Student: The target is a TatD family hydrolase from the Parcubacteria group. Its site combines strands, helices and loops, and a 68-residue minibinder meets it with a strand and two helices.

Target: MFIDSHCHLPHGKYTKTTEQLIQDALSAGVTNIIAIGTSVKENESAIKTADSFGGVYCSVGIHVDEDRDKTTESLFEMQIQLAIENNLSVIIHNRNGDDTVVRLLKQYVPQGLRAIAHSFSQSWEYAQQLLSLGAYLSFSGMITYKGRKNIAEIIQKMPLDRMLIETDAPYLPPEGFRGQPNEPKNVVAVAQKIAEVRVDTLEHIALQTYENTKTIFAVH

Starting binder: MSRIEIHFGLRPPRRNRRARRRLIRTLAIYIAILREMLERATSPRTRELIREFAESLELLRRTAERGQ

Computed backbone of the complex, before any changes:
């Protein structure tokens, strides 16, 4: 069993219907999908999709750039506080790998924050900081691309019980699937790459990442 | 750019009425704060962000109130 921990569903880039995407994922052994919203429209669509299809969960939020100004920082921290108060996890997309995320984790993890670093592609040093603060790291089809030796080393070294897998569909199709919009079924290719890099079985990677996702998203 | 997305799982909350009620109450508090911030905000971009966040929390609150 596999779970795609991060995809945008529905989305205008797909050439398949939402039903077909979910059915094709199920046929490939992907039994669960976390649908992500980052705007009012996306949040509404993600909620409706999770409500309409068994095995689909949703995550809602607003894309707010931390550190732009006082207002955006306040909205960022308000989402953190809301999650803590309700025993929910947060998904963090940090493109630059700056100290802001580390500072926030140091402040809020003691208060109960549980965090996921979405589509991780930063340094091992940065990975170590996040892991020491209890974060989960999630890997996308980007890990299958050529020239990603740094990420392969991180995948080898990190504890498996903090690892998640995702597609970020419709974006970032794995190496063998470029030329088409990505889709949740392709998370299997991400798991296959991780198994190769760690010299482990696909079954073990699938099981552990599935259980990790159920734990951090508090689903069963 | 960094962003945070709050995971709201629609499946688990239906078995935990206390967690659902707490979420609804918490959302109502934050929505009220955001509307007050909106009254004071002057930048068009800032006003849009506050409005969008408040609307997202309203959607989540209504979904939780429907009870799965």
């Amino acid at each position: 069993m596999f779970i795609d921990s991060h995809c945008h569903l529905p989305h205008g880039k797909y050439t398949k219907t939402t039903e077909q995407l979910i059915q094709d994922a199920l046929s490939a052994g992907v039994t669960n999908i976390i649908a992500i919203g980052t705007s009012v429209k996306e949040n509404e669509s993600a909620i409706k999709t999770a409500d309409s299809f068994g095995g689909v969960y949703c995550s809602v939020g607003i894309h707010v750039d931390e550190d732009r100004d006082k207002t955006t920082e306040s909205l960022f921290e308000m989402q953190i506080q809301l999650a803590i108060e309700n025993n929910l996890s947060v998904i963090i997309h940090n493109r630059n790998g700056d100290d802001t995320v580390v500072r926030l984790l140091k402040q809020y993890v003691p208060q109960g924050l549980r965090a996921i670093a979405h589509s991780f592609s930063q340094s091992w040093e940065y990975a170590q900081q996040l892991l020491s603060l209890g974060a989960y790291l999630s890997f996308s089809g980007m890990i299958t691309y050529k020239g990603r030796k740094n990420i392969a080393e991180i995948i080898q070294k990190m504890p498996l019980d903090r690892m998640l897998i995702e597609t970020d569909a419709p974006y970032l199709p794995p190496e063998g699937f470029r030329g088409q919009p990505n889709e949740p079924k392709n998370v299997v290719a991400v798991a296959q790459k991780i198994a190769e890099v760690r010299v482990d079985t696909l079954e073990h990677i699938a099981l552990q990442t599935y259980e990790n996702t159920k734990t951090i998203f508090a689903v069963h | 750019m960094s962003r945070i997305e709050i995971h709201f799982g629609l499946r688990p909350p239906r078995r935990n009425r206390r967690a659902r009620r707490r979420l609804i109450r918490t959302l109502a508090i934050y929505i009220a704060i955001l509307r007050e911030m909106l009254e004071r905000a002057t930048s068009p971009r800032t006003r849009e962000l506050i409005r969008e966040f408040a609307e997202s929390l309203e959607l989540l609150r209504r979904t939780a109130e429907r009870g799965q």

How are replacements judged?

Tutor: Structures and binding outcomes alike come from a model's predictions, not from measurements. Each variant is built on and compared with the current lead, initially the starting binder.

Student: What does F8L/F53L do?

Tutor: It is predicted to bind more tightly and becomes the current lead. Binder F8 pairs with the backbone of target C58, whereas L8 pairs with V60 and nestles against Q79, L82 and A83. It takes over contacts from binder I6, suggesting that the strand shifts register. Binder L53 keeps target I62 and Q79 but loses M78. Neither replacement can be credited alone.

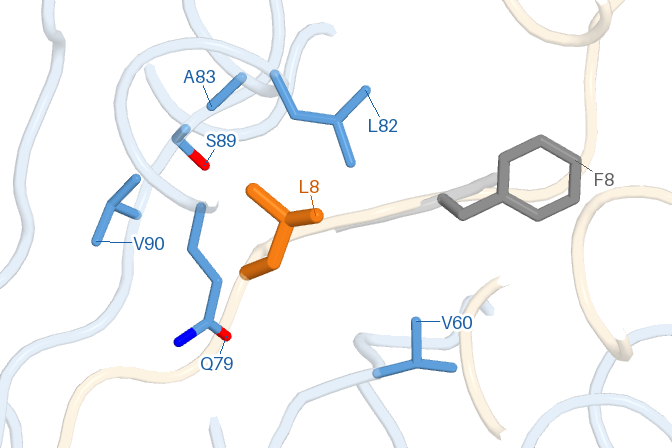
F8L near target V60, Q79, L82 and A83, with the old side chain gray, the new one orange and target residues blue. Here and below, any dashes link polar atoms that lie close in one sampled model; the text goes by what most predictions agree on, which may be fewer bonds.

Student: What about L8S/G9W?

Tutor: Predicted binding is about the same, so the lead stays. Serine gives up leucine's contacts with target Q79, L82 and A83, while tryptophan trades glycine's backbone pairing with target S89 for contact with L88. The added hydrophobic surface may offset the losses.

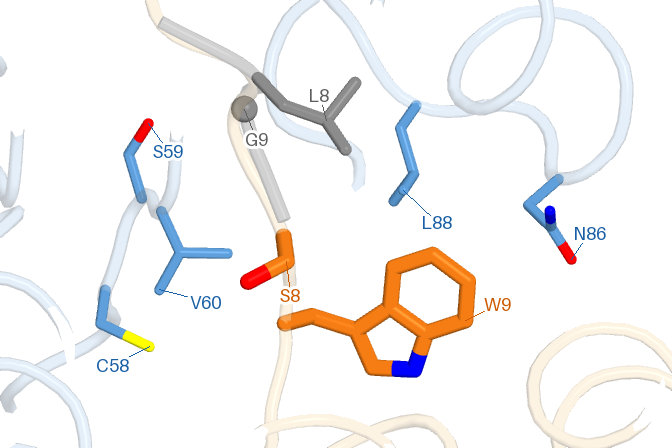
L8S/G9W near target C58, V60 and L88.

Student: And L10V/I50N/E52N?

Tutor: That is a predicted loss, and it is dropped. Binder V10 adds backbone pairing with target C58, and N52 still meets target V40. Binder N50 keeps target L75 but loses T71, so a polar group may suit that spot less than isoleucine.

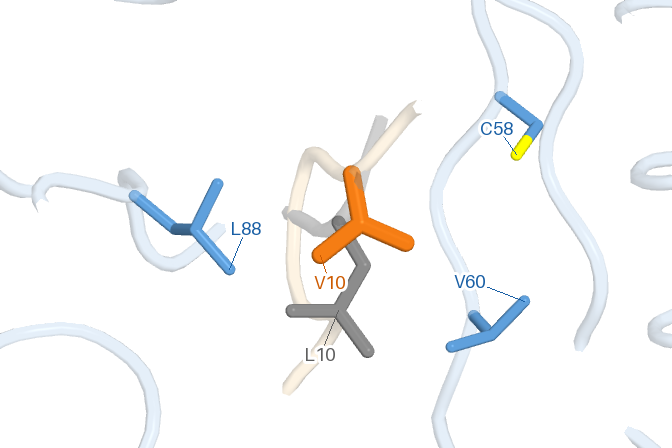
L10V beside target C58, V60 and L88.

Student: How does L23F/I50Q fare?

Tutor: The modelled interface deteriorates sharply, leaving the lead in place. Binder F23 still touches target N86 but loses its backbone hydrogen bond there. Binder Q50, like asparagine, retains target L75 without T71. Either loss could contribute.

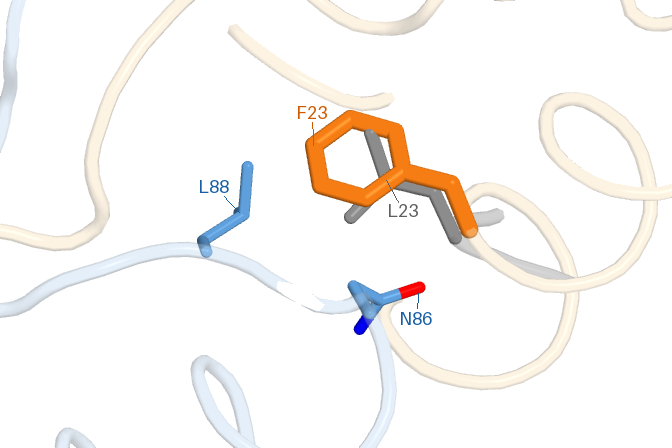
L23F beside target N86 and L88.

Student: What happens with T26S/Y30F/L49N?

Tutor: It is computed to be favorable, and all three carry forward. Binder S26 keeps the hydrogen bond to target N86 and adds one to E85. Binder F30 loses tyrosine's bond to E85 but lies against target Q81 as well as M78 and L82. Serine may take over the polar role while the ring covers the helix. Binder N49 largely withdraws from target I62 and V64.

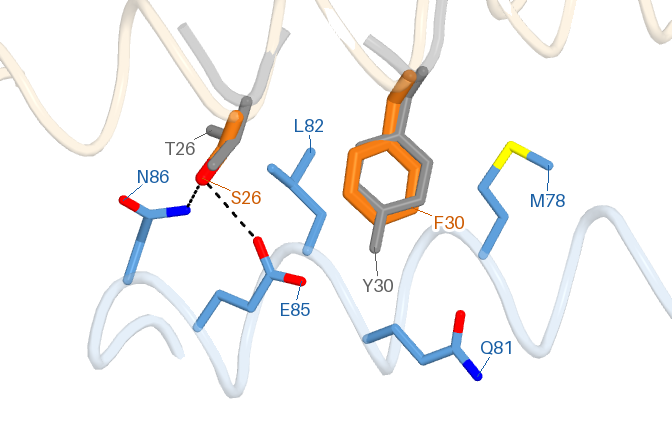
Y30F and T26S along target M78, Q81, L82, E85 and N86.

Student: And R3S/R66A?

Tutor: No real change in binding is predicted, and neither is kept. Serine replaces a like-charge encounter with target R95 by a hydrogen bond, which looks helpful but brings no net benefit here. Binder R66 only grazes target D51, so alanine has little to lose.

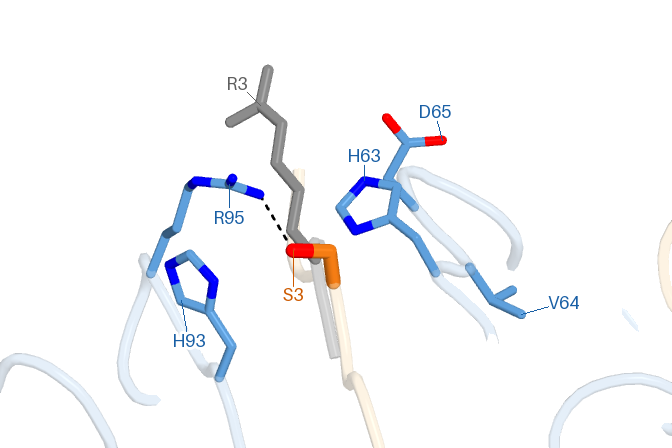
R3S near target D65 and R95.

Student: What comes of I4V/I6D/T63F?

Tutor: It is expected to be a weaker binder and is set aside. Binder V4 keeps target F76 but loses E66, T100 and V101. Binder D6 hydrogen-bonds to target Q79 but abandons F76, I80 and V90, a hydrophobic patch probably unsuited to a charge. Binder F63 meets target I47, as threonine does.

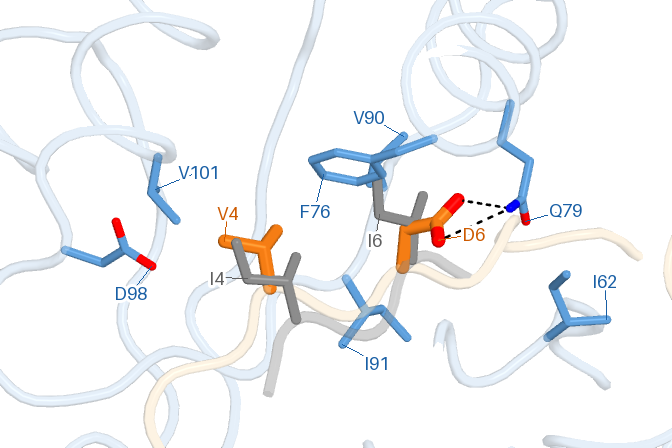
I4V and I6D near target F76, Q79, V90 and V101.

Student: How about I4H/L34M?

Tutor: This variant is predicted to bind more weakly, so the lead stands. Binder M34 preserves contact with target M78, while histidine, like valine, retains only F76. Isoleucine seems to fill that space better.

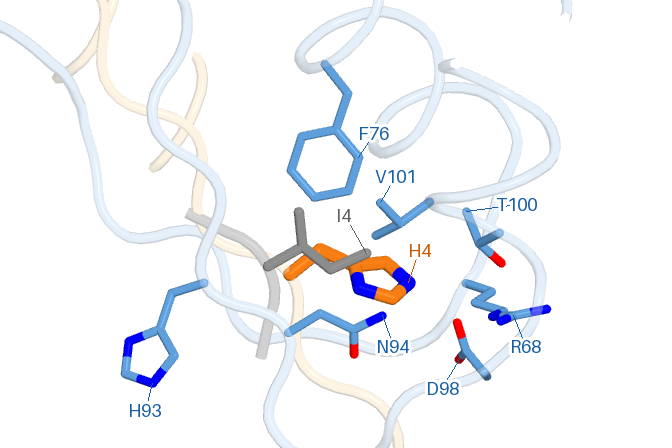
I4H near target F76, T100 and V101.

Student: And I6N/T46L?

Tutor: The pair is computed to be unfavorable and is discarded. Binder N6 has no lasting target contact, again suggesting that this position needs a hydrophobic side chain. Binder L46 also forfeits threonine's hydrogen bond to target D69, while staying against T71.

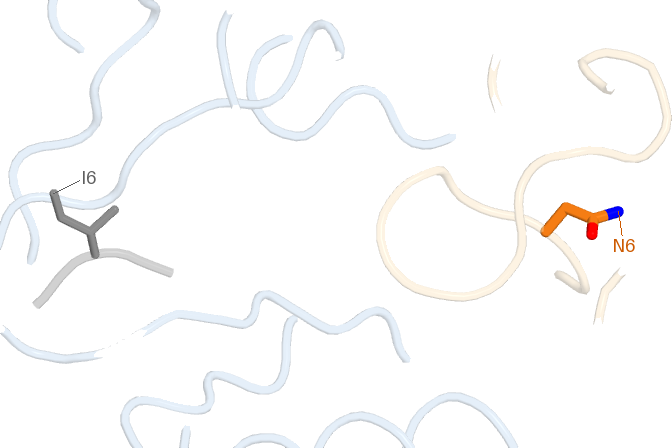
I6N, with no target residue close enough to draw.

Student: What does S2Y/L59R do?

Tutor: It brings a large predicted loss and is not adopted. Tyrosine exchanges serine's hydrogen bond to target D98 for contacts with N96 and G97. Arginine reaches target V40 and turns leucine's contact with E44 into a salt bridge. Binder I50 loses target T71, but the contacts do not readily explain so large a drop.

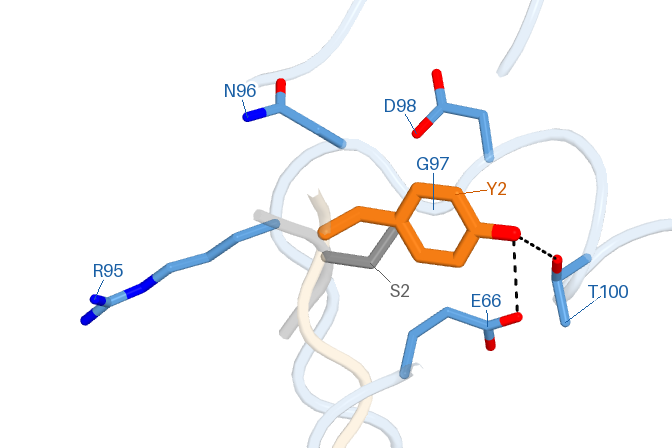
S2Y near target N96, G97 and D98.

Student: What about E5S/S26N/L34F?

Tutor: Much weaker binding is predicted, so the lead is unchanged. Binder S5 still hydrogen-bonds to target H63 but loses backbone pairing with H93, possibly loosening the strand. Binder N26 bonds to target N86 but no longer E85, and binder F34 adds target L75 to its M78 contact. Their effects cannot be separated.

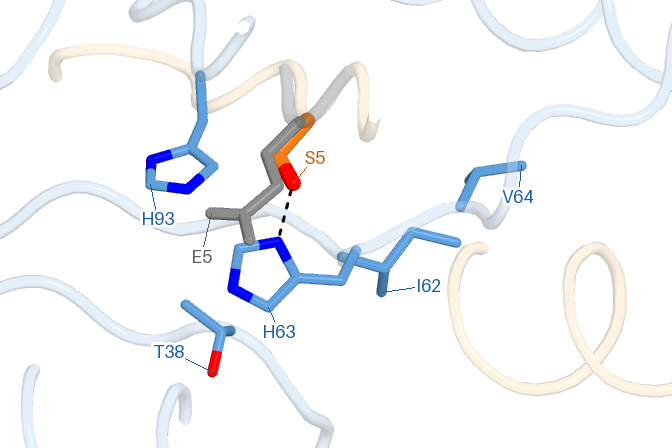
E5S beside target H63 and H93.

Student: And G9H/N49S?

Tutor: The modelled interface holds about level, and the lead stays. Histidine keeps glycine's pairing with target S89 and adds hydrogen bonds to the C58 and F217 backbones. Binder L10 loses its pairing with C58, perhaps cancelling the benefit. Binder position 49 remains marginal.

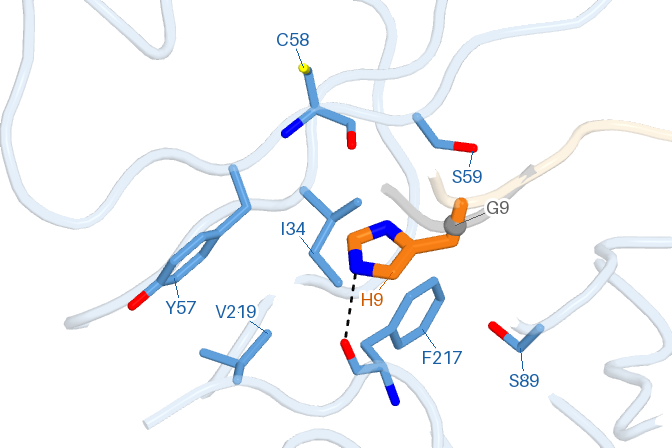
G9H among target C58, S89 and F217.

Student: How does I29K/L57F fare?

Tutor: It is expected to be a stronger binder and becomes the current lead. Binder I29 has no stable partner, whereas lysine forms a salt bridge with target E85. Phenylalanine extends leucine's contact with target L82 to M78 and Q79. Both charge pairing and fuller coverage of this helix may help.

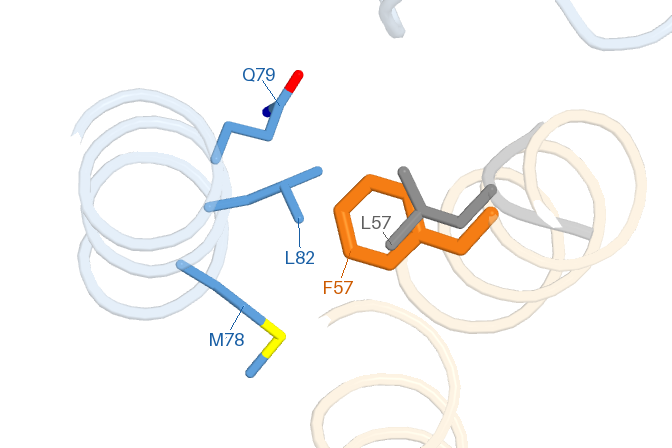
L57F against target M78, Q79 and L82.

Student: What happens with R3Q/L23V/L59R?

Tutor: It is computed to be strongly unfavorable and is dropped. Glutamine adds a hydrogen bond to target H63 and backbone pairing with H93, valine preserves the N86 contacts, and arginine again bridges to E44. However, binder R59 loses target N43 and I47, and binder F57 loses target Q79. L59R appears in two large predicted losses, making it suspect, though it is never isolated.

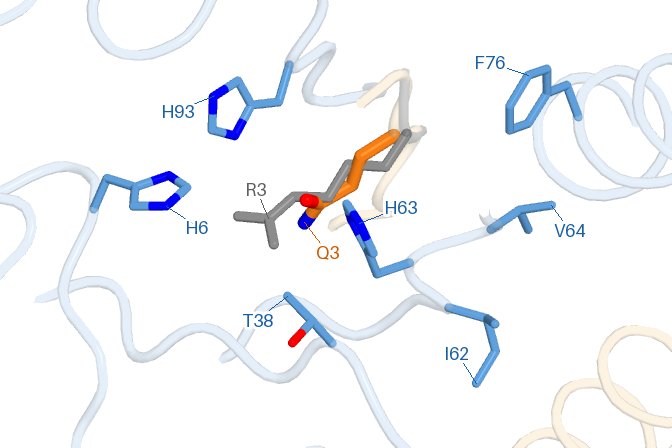
R3Q near target H63 and H93.

Student: And G9A/L27A/T46H?

Tutor: This is a predicted gain, and all three are kept. In the current lead, binder G9 merely brushes target C58; alanine pairs with the S89 backbone and fits against I91 and F217, possibly steadying the strand. Binder H46 keeps target T71 and makes a hydrogen bond to D69 that threonine lacks in this lead. Binder A27 mostly relinquishes target L82.

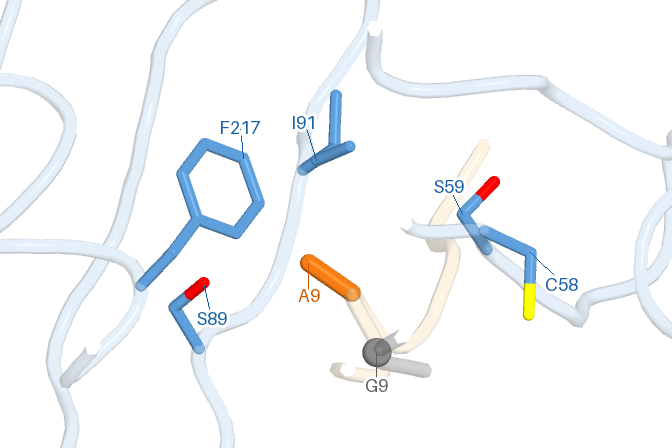
G9A beside target S89, I91 and F217.

Student: Which design is best overall?

Tutor: The one carrying F8L/G9A/T26S/L27A/I29K/Y30F/T46H/L49N/L57F together with F53L. It is predicted to bind far more tightly than the start, with a confidently modelled interface.

Final binder: MSRIEIHLALRPPRRNRRARRRLIRSAAKFIAILREMLERATSPRHRENIRELAESFELLRRTAERGQ

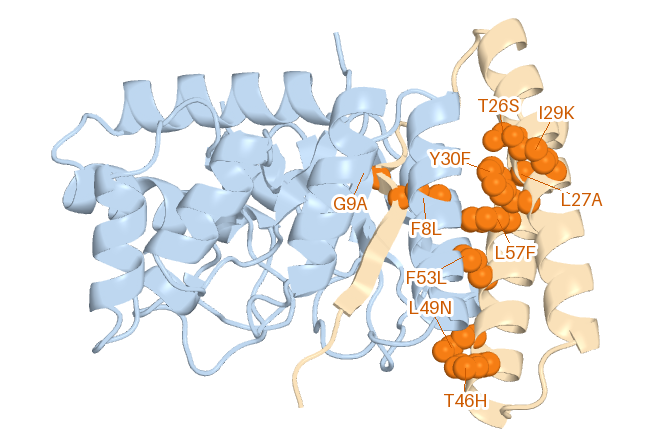
The final complex, with the target pale blue, the binder pale orange and side chains that differ from the start as orange spheres.

Student: So what does this target want from a binder?

Tutor: The predictions favor a strand paired on both sides, with target C58 and V60 along one edge and S89, I91 and H93 along the other. Hydrophobic binder I4, I6 and L8 cover target F76, V90 and L82, small A9 fits beside target F217, and binder E5 hydrogen-bonds to target H63.

On the binder helices, they favor nonpolar F30, I50, L53 and F57 around target L75, M78 and L82, with binder L59 against target I47. Polar partners complete the interface: binder S26 and K29 for target E85, and binder H46 for target D69.

They disfavor smaller or polar side chains at binder position 4, polar ones at 6 and 50, serine at 5, arginine at 59, and swapping L23 for phenylalanine or valine. Because the replacements come in groups, these preferences are inferences. A new salt bridge or hydrogen bond does not guarantee a predicted gain, especially when existing packing is lost.